Designing a minibinder against a bacterial heme oxygenase

The target is heme oxygenase from Bacillales; the chain used may be only one domain of it.

Target sequence: MIVITNTIRVKKGAGESLAERFNRPGEVEKSQGFLALNLLQTRDTEEYDEFVVWTMWTSKEAHDEWTRGETFRKSHSGPRPDFILSSKITYYDVVGQRNPVSSPLEVN

The binder is a minibinder of 81 residues.

Starting binder sequence: SEEELEKAVFDFLAEELADYDFTLEKDDDGNALVYNDDDNVVFAGPMEELVELYREYDPEDALSYIFFTIWIFQEMAEDEQ

In silico complex, binder last:
Amino acid sequence: MIVITNTIRVKKGAGESLAERFNRPGEVEKSQGFLALNLLQTRDTEEYDEFVVWTMWTSKEAHDEWTRGETFRKSHSGPRPDFILSSKITYYDVVGQRNPVSSPLEVN
Amino acid sequence: SEEELEKAVFDFLAEELADYDFTLEKDDDGNALVYNDDDNVVFAGPMEELVELYREYDPEDALSYIFFTIWIFQEMAEDEQ
């Protein structure tokens, strides 16, 4: 199980609509091996807005297959937005996990 | 050498990206630029970061980074229409 993040820095204020777009239902949640996606915004940034696109997959191969399939299916990629300052990918092995305790009715 | 590694990474990415009708160029500032078939820049980032992904992880990681980033940019764009 792996977490893959992409940390995006944008011009201050340019990211206000980003959460609305990422909260809409999409296609990624239908992909094989997809577990979760969270859009995170770093708190207290002053000179830029910073977002982390946080994804969790059963395997790195599942993520890689999704990115290739998504790129192939899209008719045309639009231009890179001019408000983007930088991006950076990071890979994490999930070496520990805890989840909330389900109600006894659900577990039993 | 570092120059030989960068060329190997560039050639690998260029070949893989061509299957999606993308082209890869390196500008004078050392950035990798990915163009679609309409001559739009869909990705830009330091070539050095792609080389680091290739060296330290899986060669596929550099490619996955490009595709993941392009997907994010498409999700961020309001009016592609």

No laboratory measurement supports anything below: the structures and the binding outcomes alike are computed predictions.

The first step made three mutations in the starting design, which served as the first baseline: Leu53Lys in helix 2, and Phe68Leu and Gln74Arg in helix 3. In the predictions, the trio seemed to diminish affinity greatly, so the baseline was kept. The binder's Phe68 had packed against the target's Ile4, Asn6, Val53, Thr55, His63, Trp66 and Ile89, whereas Leu68 reached only Trp66 and Ile89. Lys53 still met the target's Ile89 and added Tyr91, and Arg74 touched Lys74 as well as Ser77. The likeliest cost was the lost aromatic bulk at position 68, though the three changes were not separated.

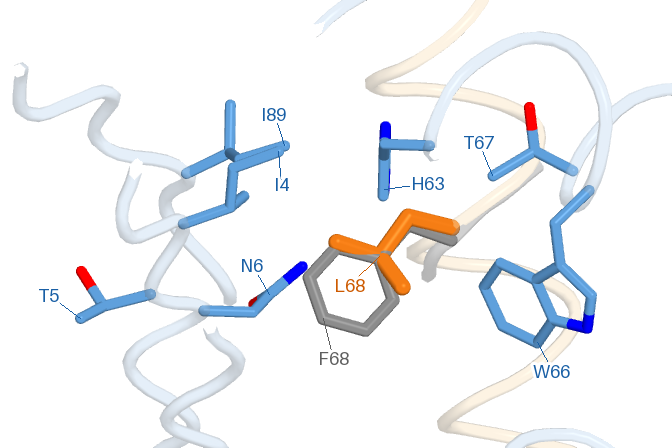
Close-up of Phe68Leu, with the old side chain in gray, the new one in orange, and target residues including Ile4, Asn6, His63, Trp66 and Ile89 in blue. Dashes in these pictures mark polar contacts in a single prediction; the text goes by what most predictions agree on, which may be fewer bonds.

The next step combined Tyr57Gln in helix 2 with Phe68Trp and Met76Phe in helix 3. The model suggested that these mutations left affinity for the target higher than before, and all three were carried forward into a new baseline. Trp68 kept every contact Phe68 had made and added the target's Thr5 and Thr67. Phe76 kept Met76's neighbors, Ile8, Leu18, Phe83 and Ile84, and gained Val10 and Phe22, while its backbone hydrogen-bonded to Arg21. Gln57 packed on the target's Tyr91, where Tyr57 had made no lasting contact. Larger aromatic surfaces against a mostly oily region probably helped, but the step cannot say which mutation mattered most.

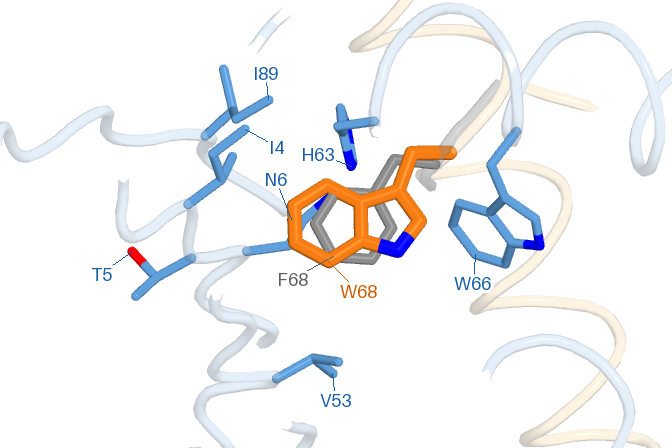
Close-up of Phe68Trp, showing the target's Ile4, Thr5, Asn6, Val53, His63, Trp66 and Ile89.

Step three tried Asp37Glu in a loop, Glu49Asp in helix 2 and Phe73Trp in helix 3. With these introduced, the predicted affinity of the binder for the target fell sharply, and the baseline stood. Phe73 had packed on the target's Arg80, Pro81 and Ile84; Trp73 lost Pro81. The other two changes looked harmless: Glu37 kept a hydrogen bond to the target's His76, and Asp49 gained a salt bridge with Lys88. Perhaps tryptophan was too large for position 73, but the contacts alone do not account for so large a drop.

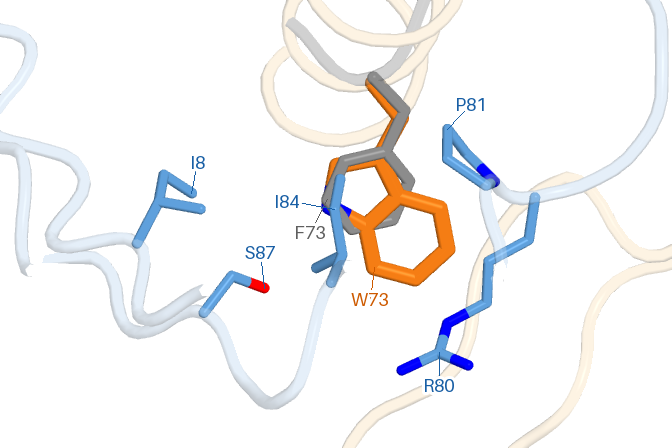
Close-up of Phe73Trp, showing the target's Ile8, Arg80, Pro81, Ile84 and Ser87.

Step four brought in Ala44Leu in strand 3, Glu75Asn in helix 3 and Glu78Val in the loop after it. Together they seemed to diminish affinity, according to the predictions, and none was kept. Leu44 packed on the target's Arg80 just as Ala44 had. Glu75 had formed a salt bridge with the target's Lys74; Asn75 instead hydrogen-bonded to Arg21, and both residues touched Phe22. Val78 lost a marginal contact with Arg21. With gains and losses this evenly matched, the contacts do not settle the cause.

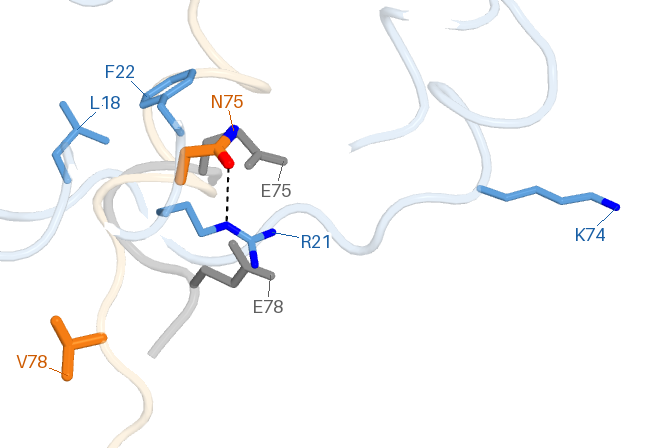
Close-up of Glu75Asn and Glu78Val, showing the target's Leu18, Arg21, Phe22 and Lys74.

Step five made three mutations in helix 3: Glu60Asp, Phe73Trp and Phe76Tyr. The model suggested that the set left affinity much lower than before, so the baseline did not change. Asp60, with its shorter side chain, lost Glu60's salt bridge to the target's Arg68. Trp73 this time kept all of Phe73's contacts. Tyr76 gave up the target's Ile8, Val10, Phe22 and Ile84, and took on Ser17, including a hydrogen bond, and Arg21. A polar hydroxyl may have suited that oily patch poorly, though any of the three could have contributed.

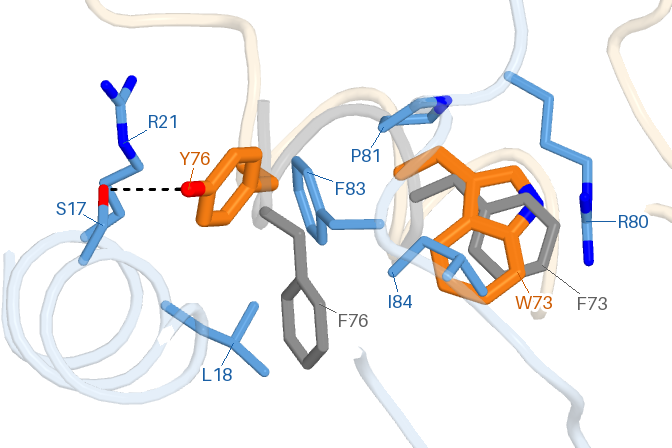
Close-up of Phe76Tyr and Phe73Trp, showing target residues including Ser17, Leu18, Arg21, Pro81, Phe83 and Ile84.

Step six paired Leu53Asp in helix 2 with Asp58Gly in the following loop and Ile72Thr in helix 3. With all three introduced, the predicted affinity fell by a large margin, and the baseline held. Leu53 had packed on the target's Ile89 and Tyr91, but Asp53 only grazed Tyr91. Gly58, having no side chain to offer, lost Asp58's salt bridge with Lys60. Thr72 gained a hydrogen bond to Asn6 and kept Ile8, but lost Val53. The common thread was probably the swap of oily side chains for polar ones at 53 and 72, alongside the lost charge pair.

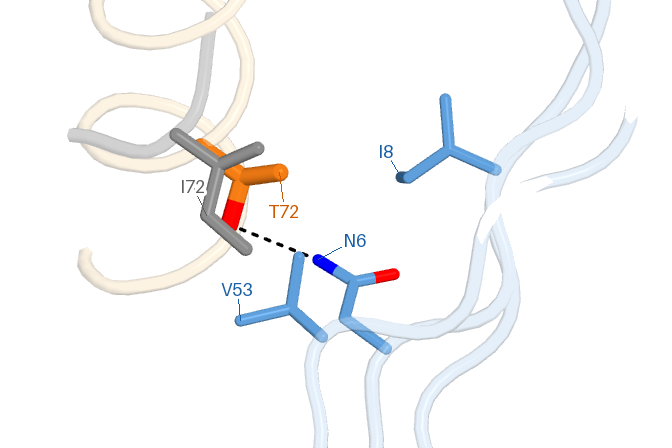
Close-up of Ile72Thr, showing the target's Asn6, Ile8 and Val53.

Step seven tested Gln57Asn in helix 2, Phe73Asp in helix 3 and Asp79Glu in the C-terminal loop. The combination seemed, in the predictions, to diminish affinity severely, and it was dropped. Asp73 still lay against the target's Arg80, Pro81 and Ile84, and even formed a salt bridge with Arg80. Asn57, one carbon shorter than Gln57, lost its contact with Tyr91, and position 79 had no lasting contact either way. One salt bridge probably did not repay the loss of a large oily side chain at 73.

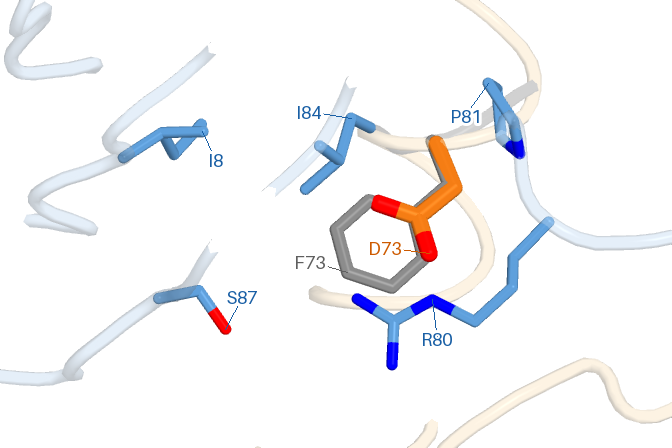
Close-up of Phe73Asp, showing the target's Ile8, Arg80, Pro81, Ile84 and Ser87.

Step eight introduced Asp37Met in a loop, with Ser64Gln and Phe73Ile in helix 3. The model suggested that these left affinity for the target lower than before, and the baseline remained. Met37 packed on the target's His76 rather than hydrogen-bonding to it. Ser64 had hydrogen-bonded to the target's Asp64 and Arg68; Gln64 bonded to Thr67 instead. Ile73 touched the same three residues as Phe73. The loss of Ser64's polar contacts may explain part of the drop, but not with certainty.

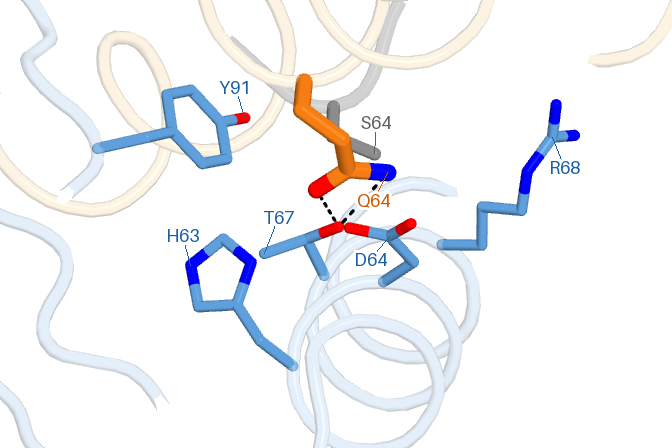
Close-up of Ser64Gln, showing the target's His63, Asp64, Thr67, Arg68 and Tyr91.

Step nine changed helix 3 alone, with Asp61Ser, Phe73Tyr and Glu75Lys. With these introduced, the predicted affinity of the binder for the target rose, and all three joined the baseline. Asp61 had paired with the target's Lys60 but also sat close to the like-charged Asp64; Ser61 kept a hydrogen bond to Lys60 and the packing on Tyr91. Tyr73 held all of Phe73's contacts, then added Ile8 and a hydrogen bond to Ser87. Lys75 still packed on Phe22 but lost Glu75's salt bridge with Lys74. Removing the repulsion near Asp64 may have helped, but the three effects were not isolated.

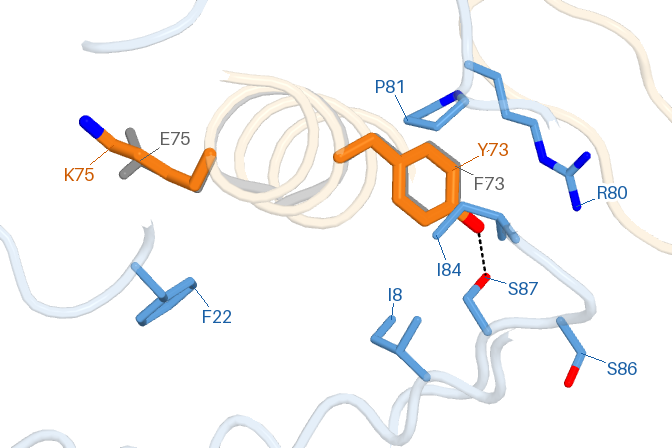
Close-up of Phe73Tyr and Glu75Lys, showing target residues including Ile8, Phe22, Arg80, Pro81, Ile84 and Ser87.

Step ten combined Tyr20Phe in helix 1, Gly45Gln in strand 3 and Trp71Glu in helix 3. In the predictions they seemed to diminish affinity, and the baseline was retained. Phe20 still packed on the target's Thr71 and Phe72 but lost the hydrogen bond that Tyr20 had made to Arg68. Gln45 gained hydrogen bonds to Ser87, where glycine had made no steady contact. Trp71 had packed on the target's Phe22, Trp66 and Glu70; Glu71 only brushed Glu70. A charged side chain was probably a poor substitute for tryptophan beside those aromatic residues.

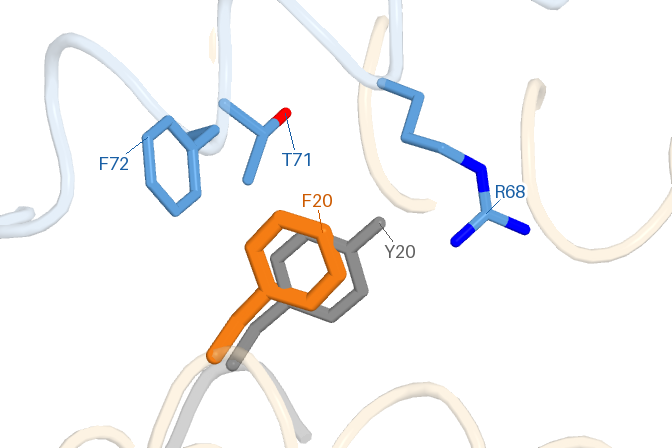
Close-up of Tyr20Phe, showing the target's Arg68, Thr71 and Phe72.

Step eleven tried Gln74Leu and Lys75Asn in helix 3, with Glu80Ser near the C-terminus. The model suggested that this set left affinity lower than before, so it was not adopted. Gln74 had packed on the target's Ser77 and Gly78 and hydrogen-bonded to the backbone of Gly78. Leu74, whose side chain cannot hydrogen-bond, touched Lys74 instead. Asn75 kept Phe22 and gained a hydrogen bond from its backbone to Arg21, while Ser80 lost a faint contact with Arg24. The lost polar contacts at 74 are the most visible cost.

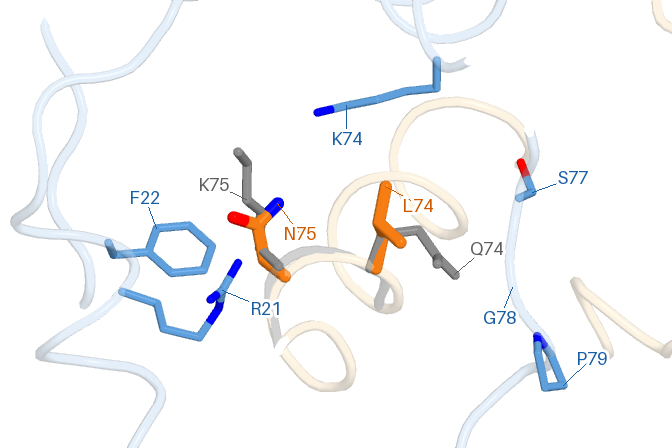
Close-up of Gln74Leu and Lys75Asn, showing target residues including Arg21, Phe22, Lys74, Ser77 and Gly78.

Step twelve made the mutations Val41Glu in a loop, and Ser64Leu and Lys75Trp in helix 3. With the three in place, the predicted affinity fell, and the baseline was unchanged. Glu41 kept the backbone pairing with the target's Arg80 and added a salt bridge to it. Leu64 lost Ser64's hydrogen bond to Asp64 but packed on Arg68 as well as Asp64 and Thr67. Trp75 left Phe22 for Leu18 and Val53. An oily leucine beside a charged aspartate was probably unfavorable, though the other changes may have contributed.

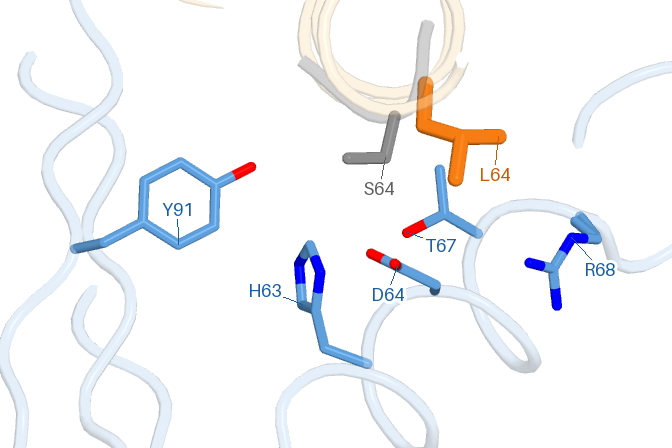
Close-up of Ser64Leu, showing the target's His63, Asp64, Thr67, Arg68 and Tyr91.

Step thirteen brought together Leu63Tyr and Trp68Val in helix 3 and Gln81Glu at the C-terminus. As a group they seemed to diminish affinity, by the model's estimate, and the baseline stayed. Tyr63 packed on the target's Arg68, which Leu63 had only skimmed. Val68 kept just Trp66 and Thr67 out of Trp68's nine neighbors, and Glu81 lost a weak contact with Arg24. Valine was probably too small to fill the space that tryptophan had occupied.

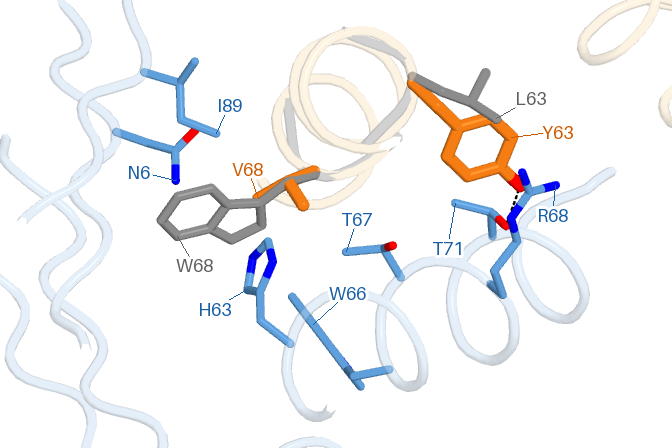
Close-up of Trp68Val and Leu63Tyr, showing target residues including Asn6, His63, Trp66, Thr67, Arg68 and Ile89.

Step fourteen tried Asp37Thr in a loop, and Leu63Val and Tyr73Phe in helix 3. The model suggested that these mutations left affinity about where it was, and the baseline kept its own residues. Neither Asp37 nor Thr37 had a steady target contact, and Val63 grazed Arg68 much as Leu63 had. Phe73 kept Tyr73's packing on the target's Ile8, Arg80, Pro81 and Ile84 but lost the hydrogen bond to Ser87. That bond may therefore be worth little, unless another change offset its loss.

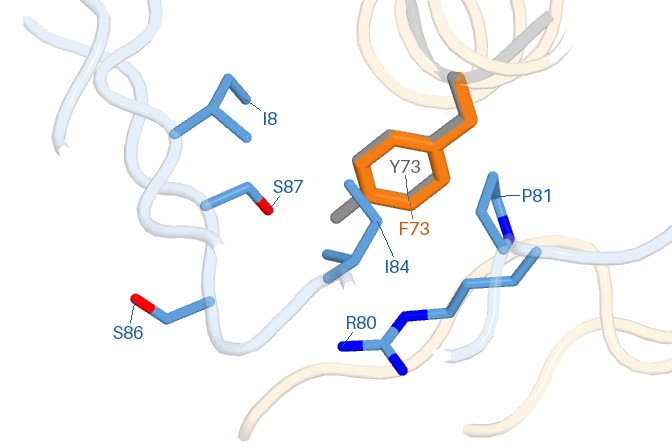
Close-up of Tyr73Phe, showing the target's Ile8, Arg80, Pro81, Ile84, Ser86 and Ser87.

Step fifteen combined Ala44Trp in strand 3 with Tyr65Leu and Thr69Leu in helix 3. With them introduced, the predicted affinity dropped steeply, and the baseline survived. Trp44 packed on the target's Arg80, as Ala44 had. Tyr65 had hydrogen-bonded to Ser87, through both its side chain and its backbone, and packed on Ser87, Lys88 and Ile89; Leu65 kept only Ile89. Leu69 lost Thr69's hydrogen bond to Asn6 and packed on Ser87. Replacing two hydrogen-bonding residues with leucine probably left polar groups on the target unsatisfied.

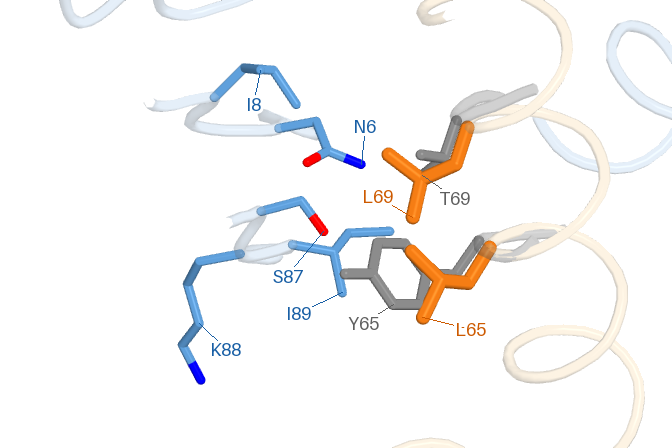
Close-up of Tyr65Leu and Thr69Leu, showing the target's Asn6, Ile8, Ser87, Lys88 and Ile89.

The last step made Ser64Met, Phe67Met and Ile72Leu, all in helix 3. The three seemed, in the predictions, to diminish affinity greatly, and they were rejected. The binder also shifted on the target, and Glu16 lost its salt bridge with Arg68. Met64 lost Ser64's hydrogen bond to Asp64, Met67 lost Phe67's packing on Arg68 and Thr71, and Leu72 lost Ile72's contacts with Asn6 and Val53. Changes in side-chain shape may have disturbed the fit, but the shift makes individual blame impossible to assign.

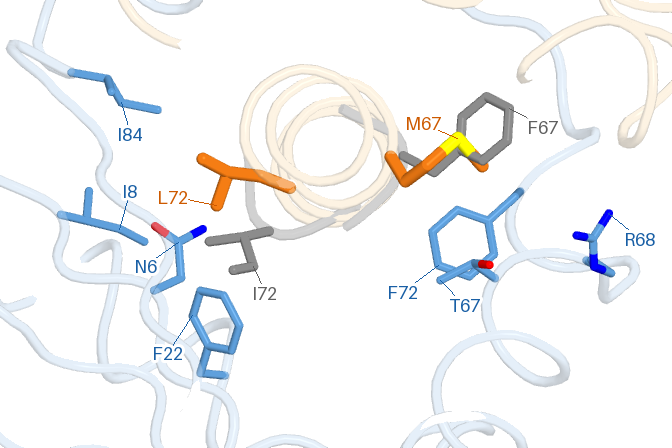
Close-up of Ile72Leu and Phe67Met, showing target residues including Asn6, Ile8, Phe22, Thr67, Arg68 and Phe72.

The best design overall was therefore the baseline set at step nine, predicted to bind far more strongly than the starting design. It carries Tyr57Gln, Asp61Ser, Phe68Trp, Phe73Tyr, Glu75Lys and Met76Phe.

Final binder sequence: SEEELEKAVFDFLAEELADYDFTLEKDDDGNALVYNDDDNVVFAGPMEELVELYREQDPESALSYIFWTIWIYQKFAEDEQ

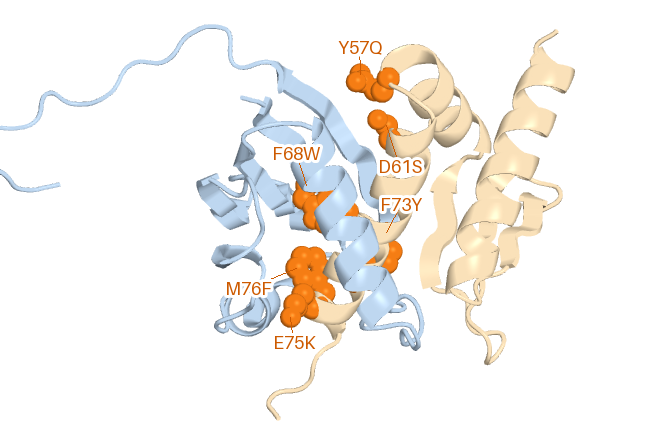
The whole final complex, with the target in pale blue, the binder in pale orange, and the side chains that differ from the start as orange spheres.

What the predictions favor is a third helix that presents mostly large, oily side chains, with polar ones at particular places. Position 68 wants a broad aromatic: tryptophan appeared in the improved design, while leucine and valine both came with losses. Position 73 favors phenylalanine or tyrosine; tryptophan, isoleucine and aspartate all appeared in weaker designs. Phenylalanine looks suitable at 76, tryptophan at 71, and isoleucine at 72. Leucine at 53, in helix 2, is better not exchanged for a charged residue.

Polar character seems to matter at 64, 65, 69 and 74, where serine, tyrosine, threonine and glutamine hydrogen-bond to the target and every replacement tried came with a loss. Glutamate at 60 and at 16 can pair with the target's Arg68. Serine at 61 avoids placing a negative charge near the target's Asp64. Lysine at 75 belongs to the best design, but its contacts do not explain why. Most of these lessons come from mutations made together, so they are leads to test one at a time. The main things to avoid are shrinking the aromatic at 68, putting oily residues where hydrogen bonds are made, and counting on a new salt bridge to repay lost packing.